Mutations in a minibinder designed against a Bacteroidota glutathione peroxidase

The target was glutathione peroxidase from a Bacteroidota bacterium, or possibly one domain of it.

Target sequence: MKILFIFLYLIFSINSLAQDPGEENSIYRFSVMDVQGNEFDFSCLEGEKILIVNTASKYMFTPQLNDLQELYERYKDRNFIIIAFPANDFFNREPKGNEKIAQRYYKKYKISFPIMSKISVKGDNIHPIYDFLTHKSKNGNIDAEVKWNFHKYLIDRNGYVFKSLNPGTKPFDPEIVEWIEEN

Starting binder sequence: MSEEQLRRLKNRMIEVMKKYLPEEQVEEVRRRFRSEPVGEVMKALTDSLDEDDEDIQRMFYEIDQVIIEELQ

The predicted pose of the binder on its target:
């Protein structure tokens, strides 16, 4: 009887040690495809503050893409990264495939932060990572649907969703800059 | 979005389009707004226009600003 309890306790303890419960509410549990077809593992970003943004580029000169690049260049050496998800959910502003998206973002606009494969950021076909970002039941902190192109999510150094920012929030808004600069 | 917000959004988008598009095309968009989802109408409009035309780019920039304002 007592030997059986000790054995069950050890099995339970081993199973608990084998689990990583922090990953359930953390963005680090996700791997996604980047725009070039390579796997991007978010667990590699541990210790970084992450700005997640859904983007589009058709028919628009978007000052936000230029400002996002400037923000990244200023802060990339201060444990900060921008991850962009091209999305066609809002008025067909990103209709082309990933090859054309990569040419436009990397070659035409000279973006240097990571661009992911085009995904859906709302509705029935929402990608699992955006289902995570938008629902408190998944991320532990916020409920905030994507409202338009350039909606922003701030992820802390431990991979937890910290804040959602409306599409009109500019990349150099004090709310973003002060957050990046906090220790 | 409320019914009132959506109606105001549609009206404001039409006012922007009147500055850039032929009257006949604007009236077609207005007609389609009455019977089709805004997103589908705007997708079709976007697909029909020359993305390299500077006036078309300015039009969509202005439409985007209207959308941001109505969503705030």
């Amino acid at each position: 009887m007592k030997i059986l309890f000790i054995f069950l306790y050890l099995i339970f303890s081993i199973n608990s040690l084998a689990q990583d419960p922090g990953e359930e509410n953390s963005i680090y549990r996700f791997s996604v495809m980047d725009v070039q077809g390579n796997e991007f593992d978010f667990s590699c970003l541990e210790g970084e503050k992450i700005l997640i943004v859904n983007t589009a580029s058709k028919y628009m000169f978007t000052p936000q893409l230029n400002d996002l690049q400037e923000l990244y260049e200023r802060y990339k050496d201060r444990n900060f990264i921008i991850i962009a998800f091209p999305a066609n959910d809002f008025f067909n502003r990103e209709p082309k495939g990933n090859e054309k998206i990569a040419q436009r973002y990397y070659k035409k606009y000279k973006i240097s932060f990571p661009i992911m494969s085009k995904i859906s950021v709302k509705g029935d076909n929402i990608h699992p990572i955006y289902d995570f970002l938008t629902h408190k039941s998944k991320n532990g902190n916020i409920d905030a649907e994507v409202k338009w192109n350039f909606h922003k999510y701030l992820i802390d150094r431990n991979g937890y969703v910290f804040k959602s920012l409306n599409p009109g929030t500019k990349p150099f808004d004090p709310e973003i800059v002060e957050w990046i600069e906090e220790n | 979005m409320s019914e009132e917000q959506l109606r105001r959004l549609k009206n404001r988008m039409i006012e922007v389009m009147k500055k850039y598009l032929p009257e006949e095309q604007v009236e077609e968009v207005r007609r389609r707004f009455r019977s089709e989802p805004v997103g589908e109408v705007m997708k079709a409009l976007t697909d029909s226009l020359d993305e390299d035309d500077e006036d078309i780019q300015r039009m969509f920039y202005e439409i985007d600003q209207v959308i941001i304002e109505e969503l705030q």

All structures and binding changes described here were predicted by computation, and none was measured at the bench.

1. The first candidate, G39->D + F60->W, was strongly favored by the calculation and became the parent sequence. In binder helix 4, F60 had rested against target Y59 and R93, and the larger tryptophan reached target F91 as well. Binder K43 also gained contact with F91, while position 39, in helix 3, only grazed it before and after. Broader aromatic packing was a plausible cause, although this candidate could not separate the two mutations.

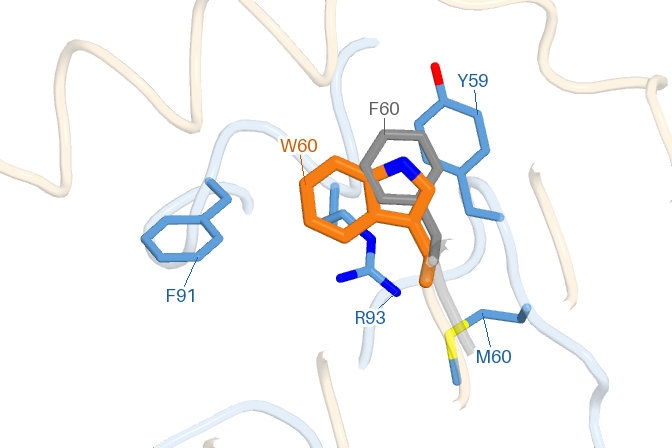
F60->W beside target Y59, M60, F91 and R93, with the old side chain in gray, the new one in orange and target residues in blue. Throughout, dashed lines are the polar contacts of just the one model drawn; some don't hold up in repeat predictions, and the text doesn't count them.

2. The calculation disfavored E51->D, in a binder loop. Glutamate had lain along target K58 and Y59 and formed a salt bridge with target R104. Aspartate, one methylene shorter, kept the packing but paired with K58 instead. Binder T46 lost its backbone hydrogen bond to K58, and binder I56 its contact with Y59. Charge alone was apparently insufficient without the reach to R104.

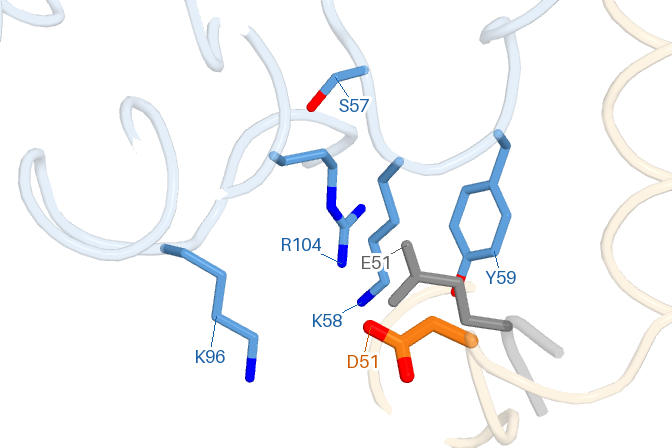
E51->D with target K58, Y59 and R104.

3. D39->A made essentially no difference to the calculation, and D39 was kept. Both side chains merely brushed target F91, though binder T46 lost contact with target N92. Since the carboxylate was dispensable, W60 became the likelier source of the first candidate's gain.

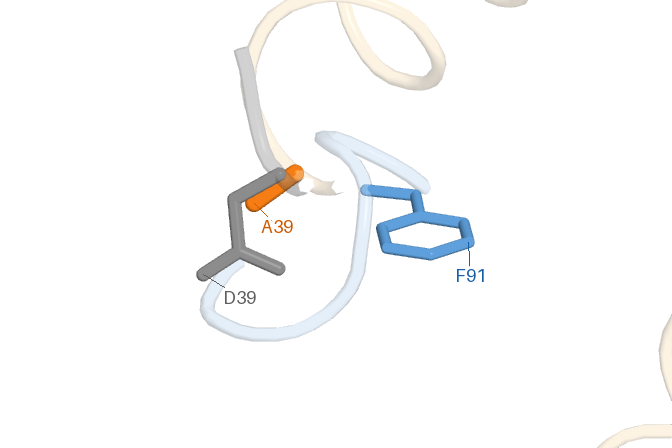
D39->A near target F91.

4. K43->V, in helix 3, was heavily disfavored. Valine still met target F91 and N92, as lysine had, but binder T46 lost its backbone hydrogen bond to target K58. A short, β-branched residue suits a helix less well than lysine and may have shifted the neighboring contacts.

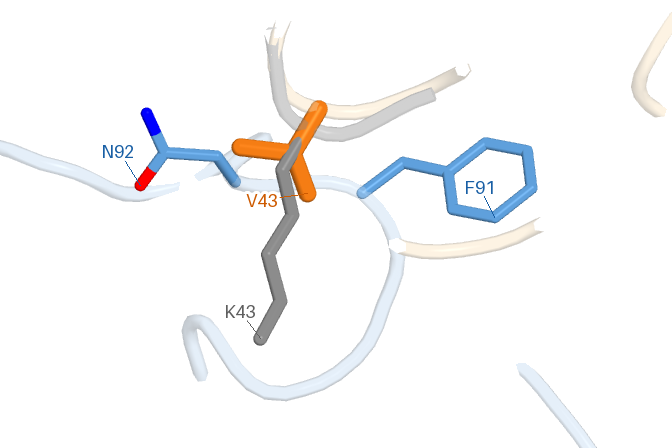
K43->V beside target F91 and N92.

5. I67->M, in helix 4, was favored and was carried into the parent sequence. Both residues lay against target F91 and W148. With methionine, binder D64 gained a hydrogen bond to W148, while binder L71 lost contact with target K147. The flexible, unbranched thioether probably fitted the two rings more comfortably than isoleucine.

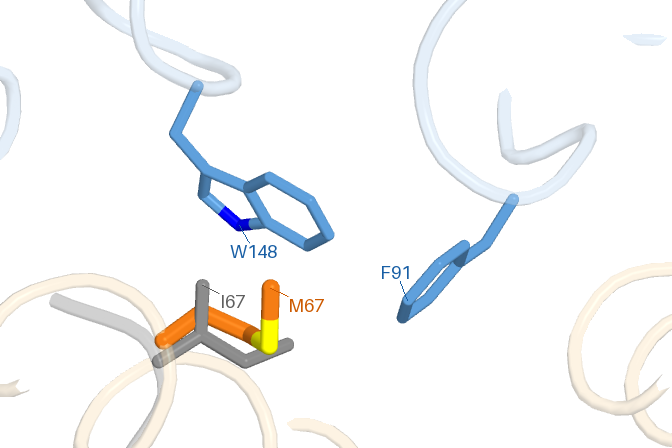
I67->M beside target F91 and W148.

6. E51->D, now tried with M67 in place, was again disfavored. Aspartate touched only target K58, giving up both the contact with Y59 and the salt bridge to R104. Binder D47 gained a hydrogen bond to target N92, and binder I68 lost contact with target P167. The missing R104 pair was common to both aspartate candidates.

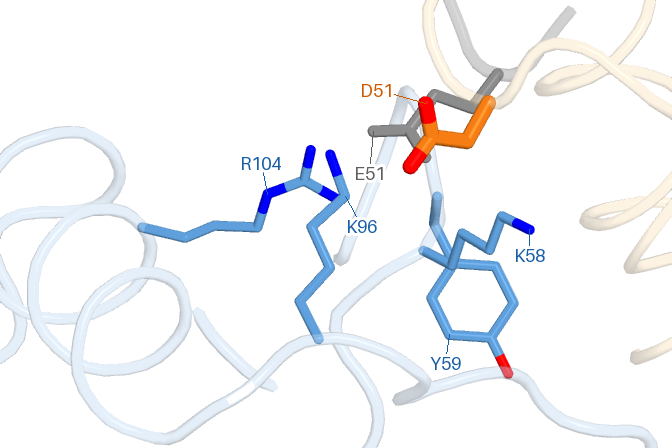
E51->D with target K58, Y59, K96 and R104.

7. The calculation also disfavored E51->Q. Glutamine preserved glutamate's length and its packing against target K58 and Y59, but the neutral amide could not form the salt bridge to R104. Together with the aspartate candidates, this suggested that the position needed both length and negative charge.

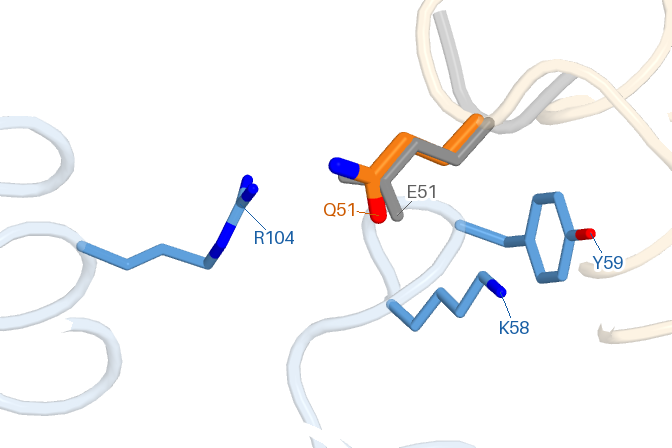
E51->Q with target K58, Y59 and R104.

8. W60->E + M67->I was disfavored by a wide margin. E60 formed salt bridges with target K58 and R93 but abandoned the Y59 and F91 rings, while I67 still met F91 and W148. Binder K43 lost contact with F91, and binder T46 with K58. Elsewhere, binder M13 and V38 reached F91, and binder D39 paired with target K122. The new ion pairs apparently could not replace aromatic packing, though reversing the methionine mutation probably contributed to the loss.

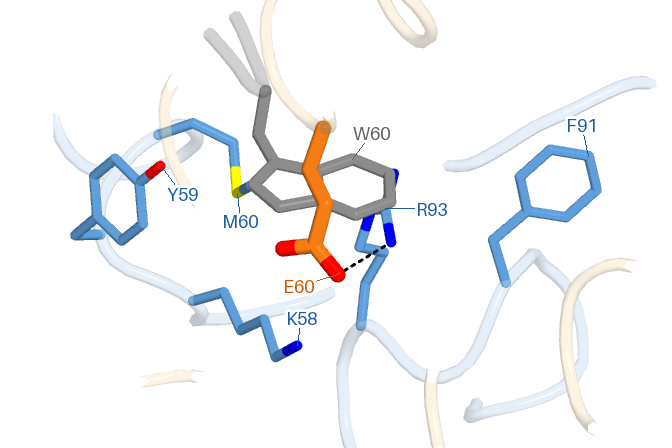
W60->E among target K58, Y59, F91 and R93.

9. K43->Y was strongly disfavored. Lysine had lain against target F91 and N92, but the tyrosine candidate gave no reliable bound arrangement, so its contacts could not be interpreted. A bulky, rigid ring may have been hard to accommodate there.

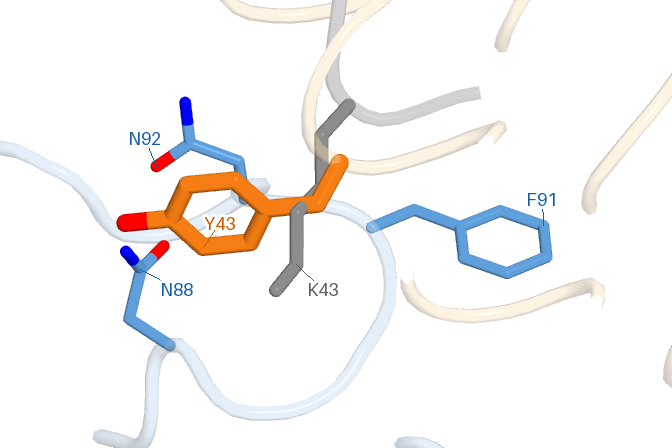
K43->Y with target N88, F91 and N92.

10. The calculation strongly disfavored K43->G + L49->V. Glycine left target F91 and N92 almost untouched. In the binder loop, L49 had both rested on target Y59 and made a backbone hydrogen bond to it, whereas valine barely reached that residue. Binder I68 also lost target P167. New contacts from binder M13 and V38 to F91, and from binder D47 to N92, did not compensate. Either mutation could have been responsible, and glycine may also have weakened helix 3.

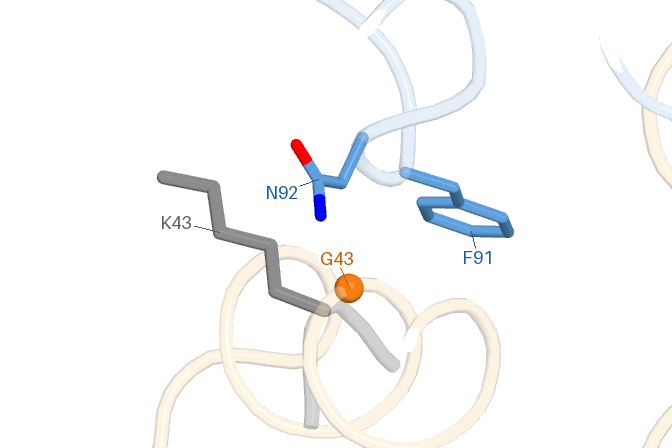
K43->G beside target F91 and N92.

11. I56->A, in helix 4, was favored and gave the next parent sequence. Alanine kept the contact that isoleucine had made with target Y59, and no other contact changed, so the contacts did not explain the gain. Relief of crowding and alanine's greater helix propensity were both possibilities.

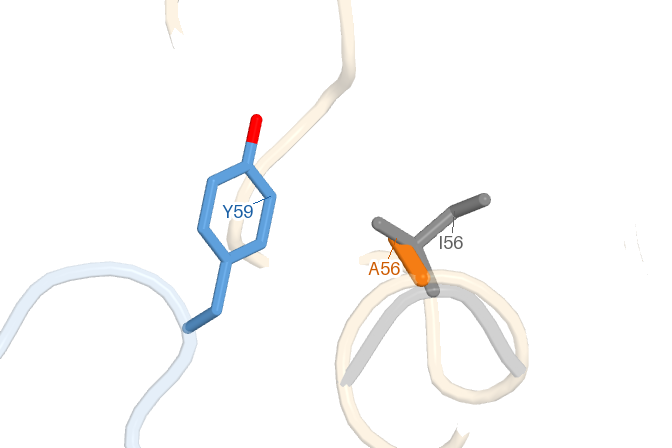
I56->A beside target Y59.

12. M67->F was disfavored, although phenylalanine met the same target residues, F91 and W148. Methionine had now outperformed both a branched and an aromatic side chain, suggesting that an adaptable shape mattered more here than hydrophobic bulk.

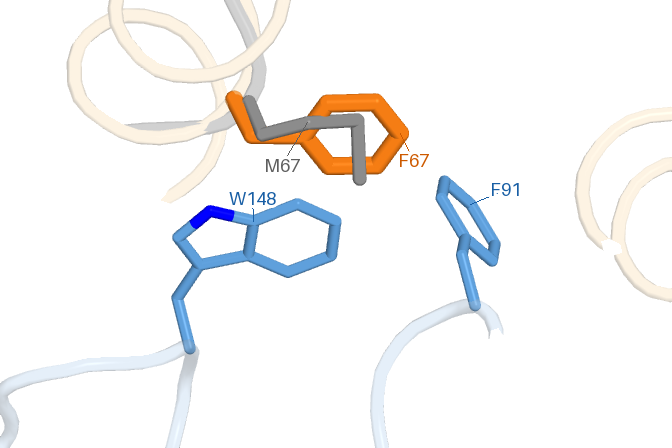
M67->F beside target F91 and W148.

13. The calculation was indifferent to V26->A, which was not retained. Neither side chain at this position in helix 2 made a persistent contact with the target, consistent with the lack of effect.

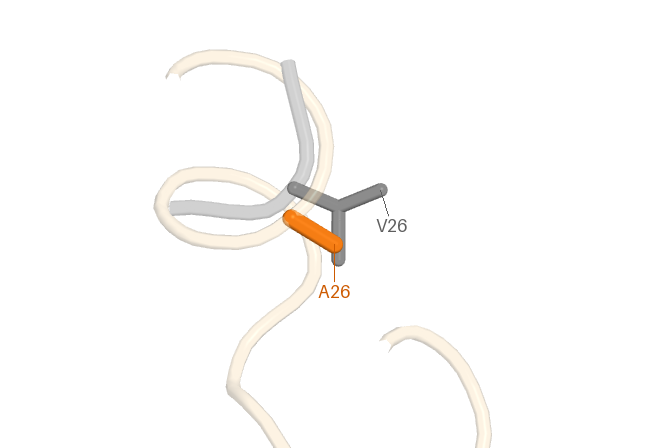
V26->A, with no target residue near enough to be drawn.

14. V26->A + Q72->E was likewise about neutral, and the parent sequence stood. Position 26 remained off the interface. At the binder's C-terminus, glutamate settled against target N166, which glutamine had only skimmed, and binder Q57 gained contact with target M60. These additions brought no evident predicted benefit.

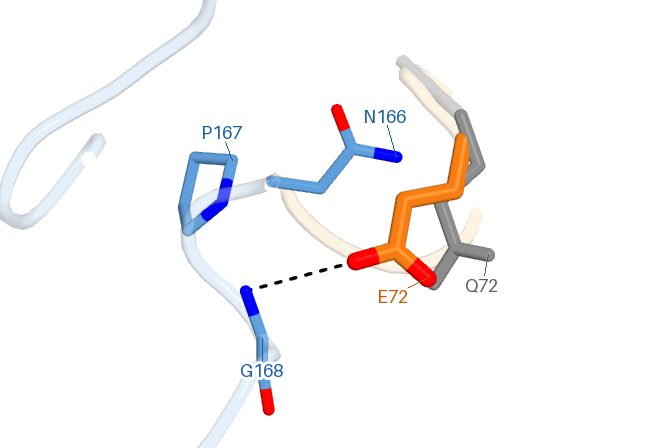
Q72->E with target N166, P167 and G168.

15. Q72->E alone was neither favored nor disfavored, and was not adopted. Glutamate made only glancing contact with target K147 and N166, while binder Q57 again reached target M60. No salt bridge formed with K147, perhaps because the chain end was too mobile.

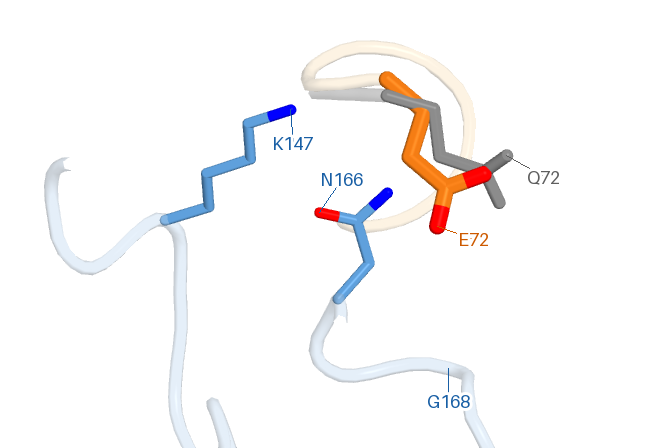
Q72->E with target K147, N166 and G168.

The best design overall was candidate 11, carrying G39->D + I56->A + F60->W + I67->M. The calculation strongly favored it over the starting binder, and its interface was predicted with confidence.

Final binder sequence: MSEEQLRRLKNRMIEVMKKYLPEEQVEEVRRRFRSEPVDEVMKALTDSLDEDDEDAQRMWYEIDQVMIEELQ

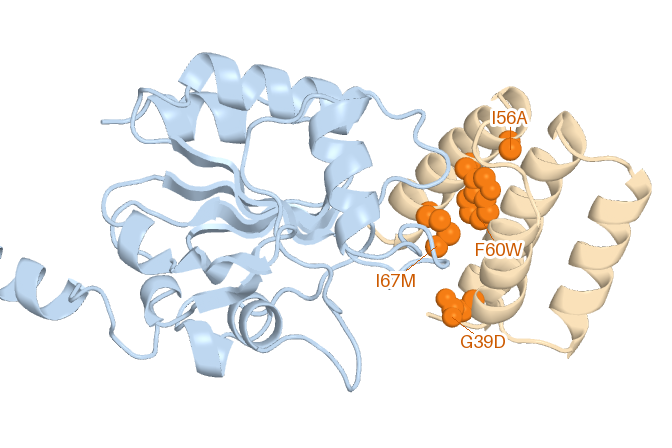
The whole final complex, with the target in pale blue, the binder in pale orange and side chains that differ from the start as orange spheres.

The predictions favored a binder that covered the target's loop aromatics, Y59, F91 and W148, with closely fitted side chains. They pointed to a large aromatic at binder position 60, spanning Y59, F91 and R93, flexible methionine at 67 against F91 and W148, and small alanine at 56 beside Y59. Long, unbranched lysine was preferred at 43, against F91 and N92, and glutamate at 51, where it could reach target R104.

In the final model, binder T46 made backbone hydrogen bonds to target K58 and Y59, and binder L49 to Y59. Binder D64 paired with target R93 and hydrogen-bonded to W148. None of these three positions was varied alone.

The predictions argued against shortening or neutralizing E51, placing valine or tyrosine at 43, and using isoleucine or phenylalanine at 67. Trading the ring at 60 for a charge, and combining glycine at 43 with valine at 49, also fared poorly, though each was seen only in a double mutant. The single mutations tried at peripheral positions 39 and 72, and at the noncontacting position 26, changed little.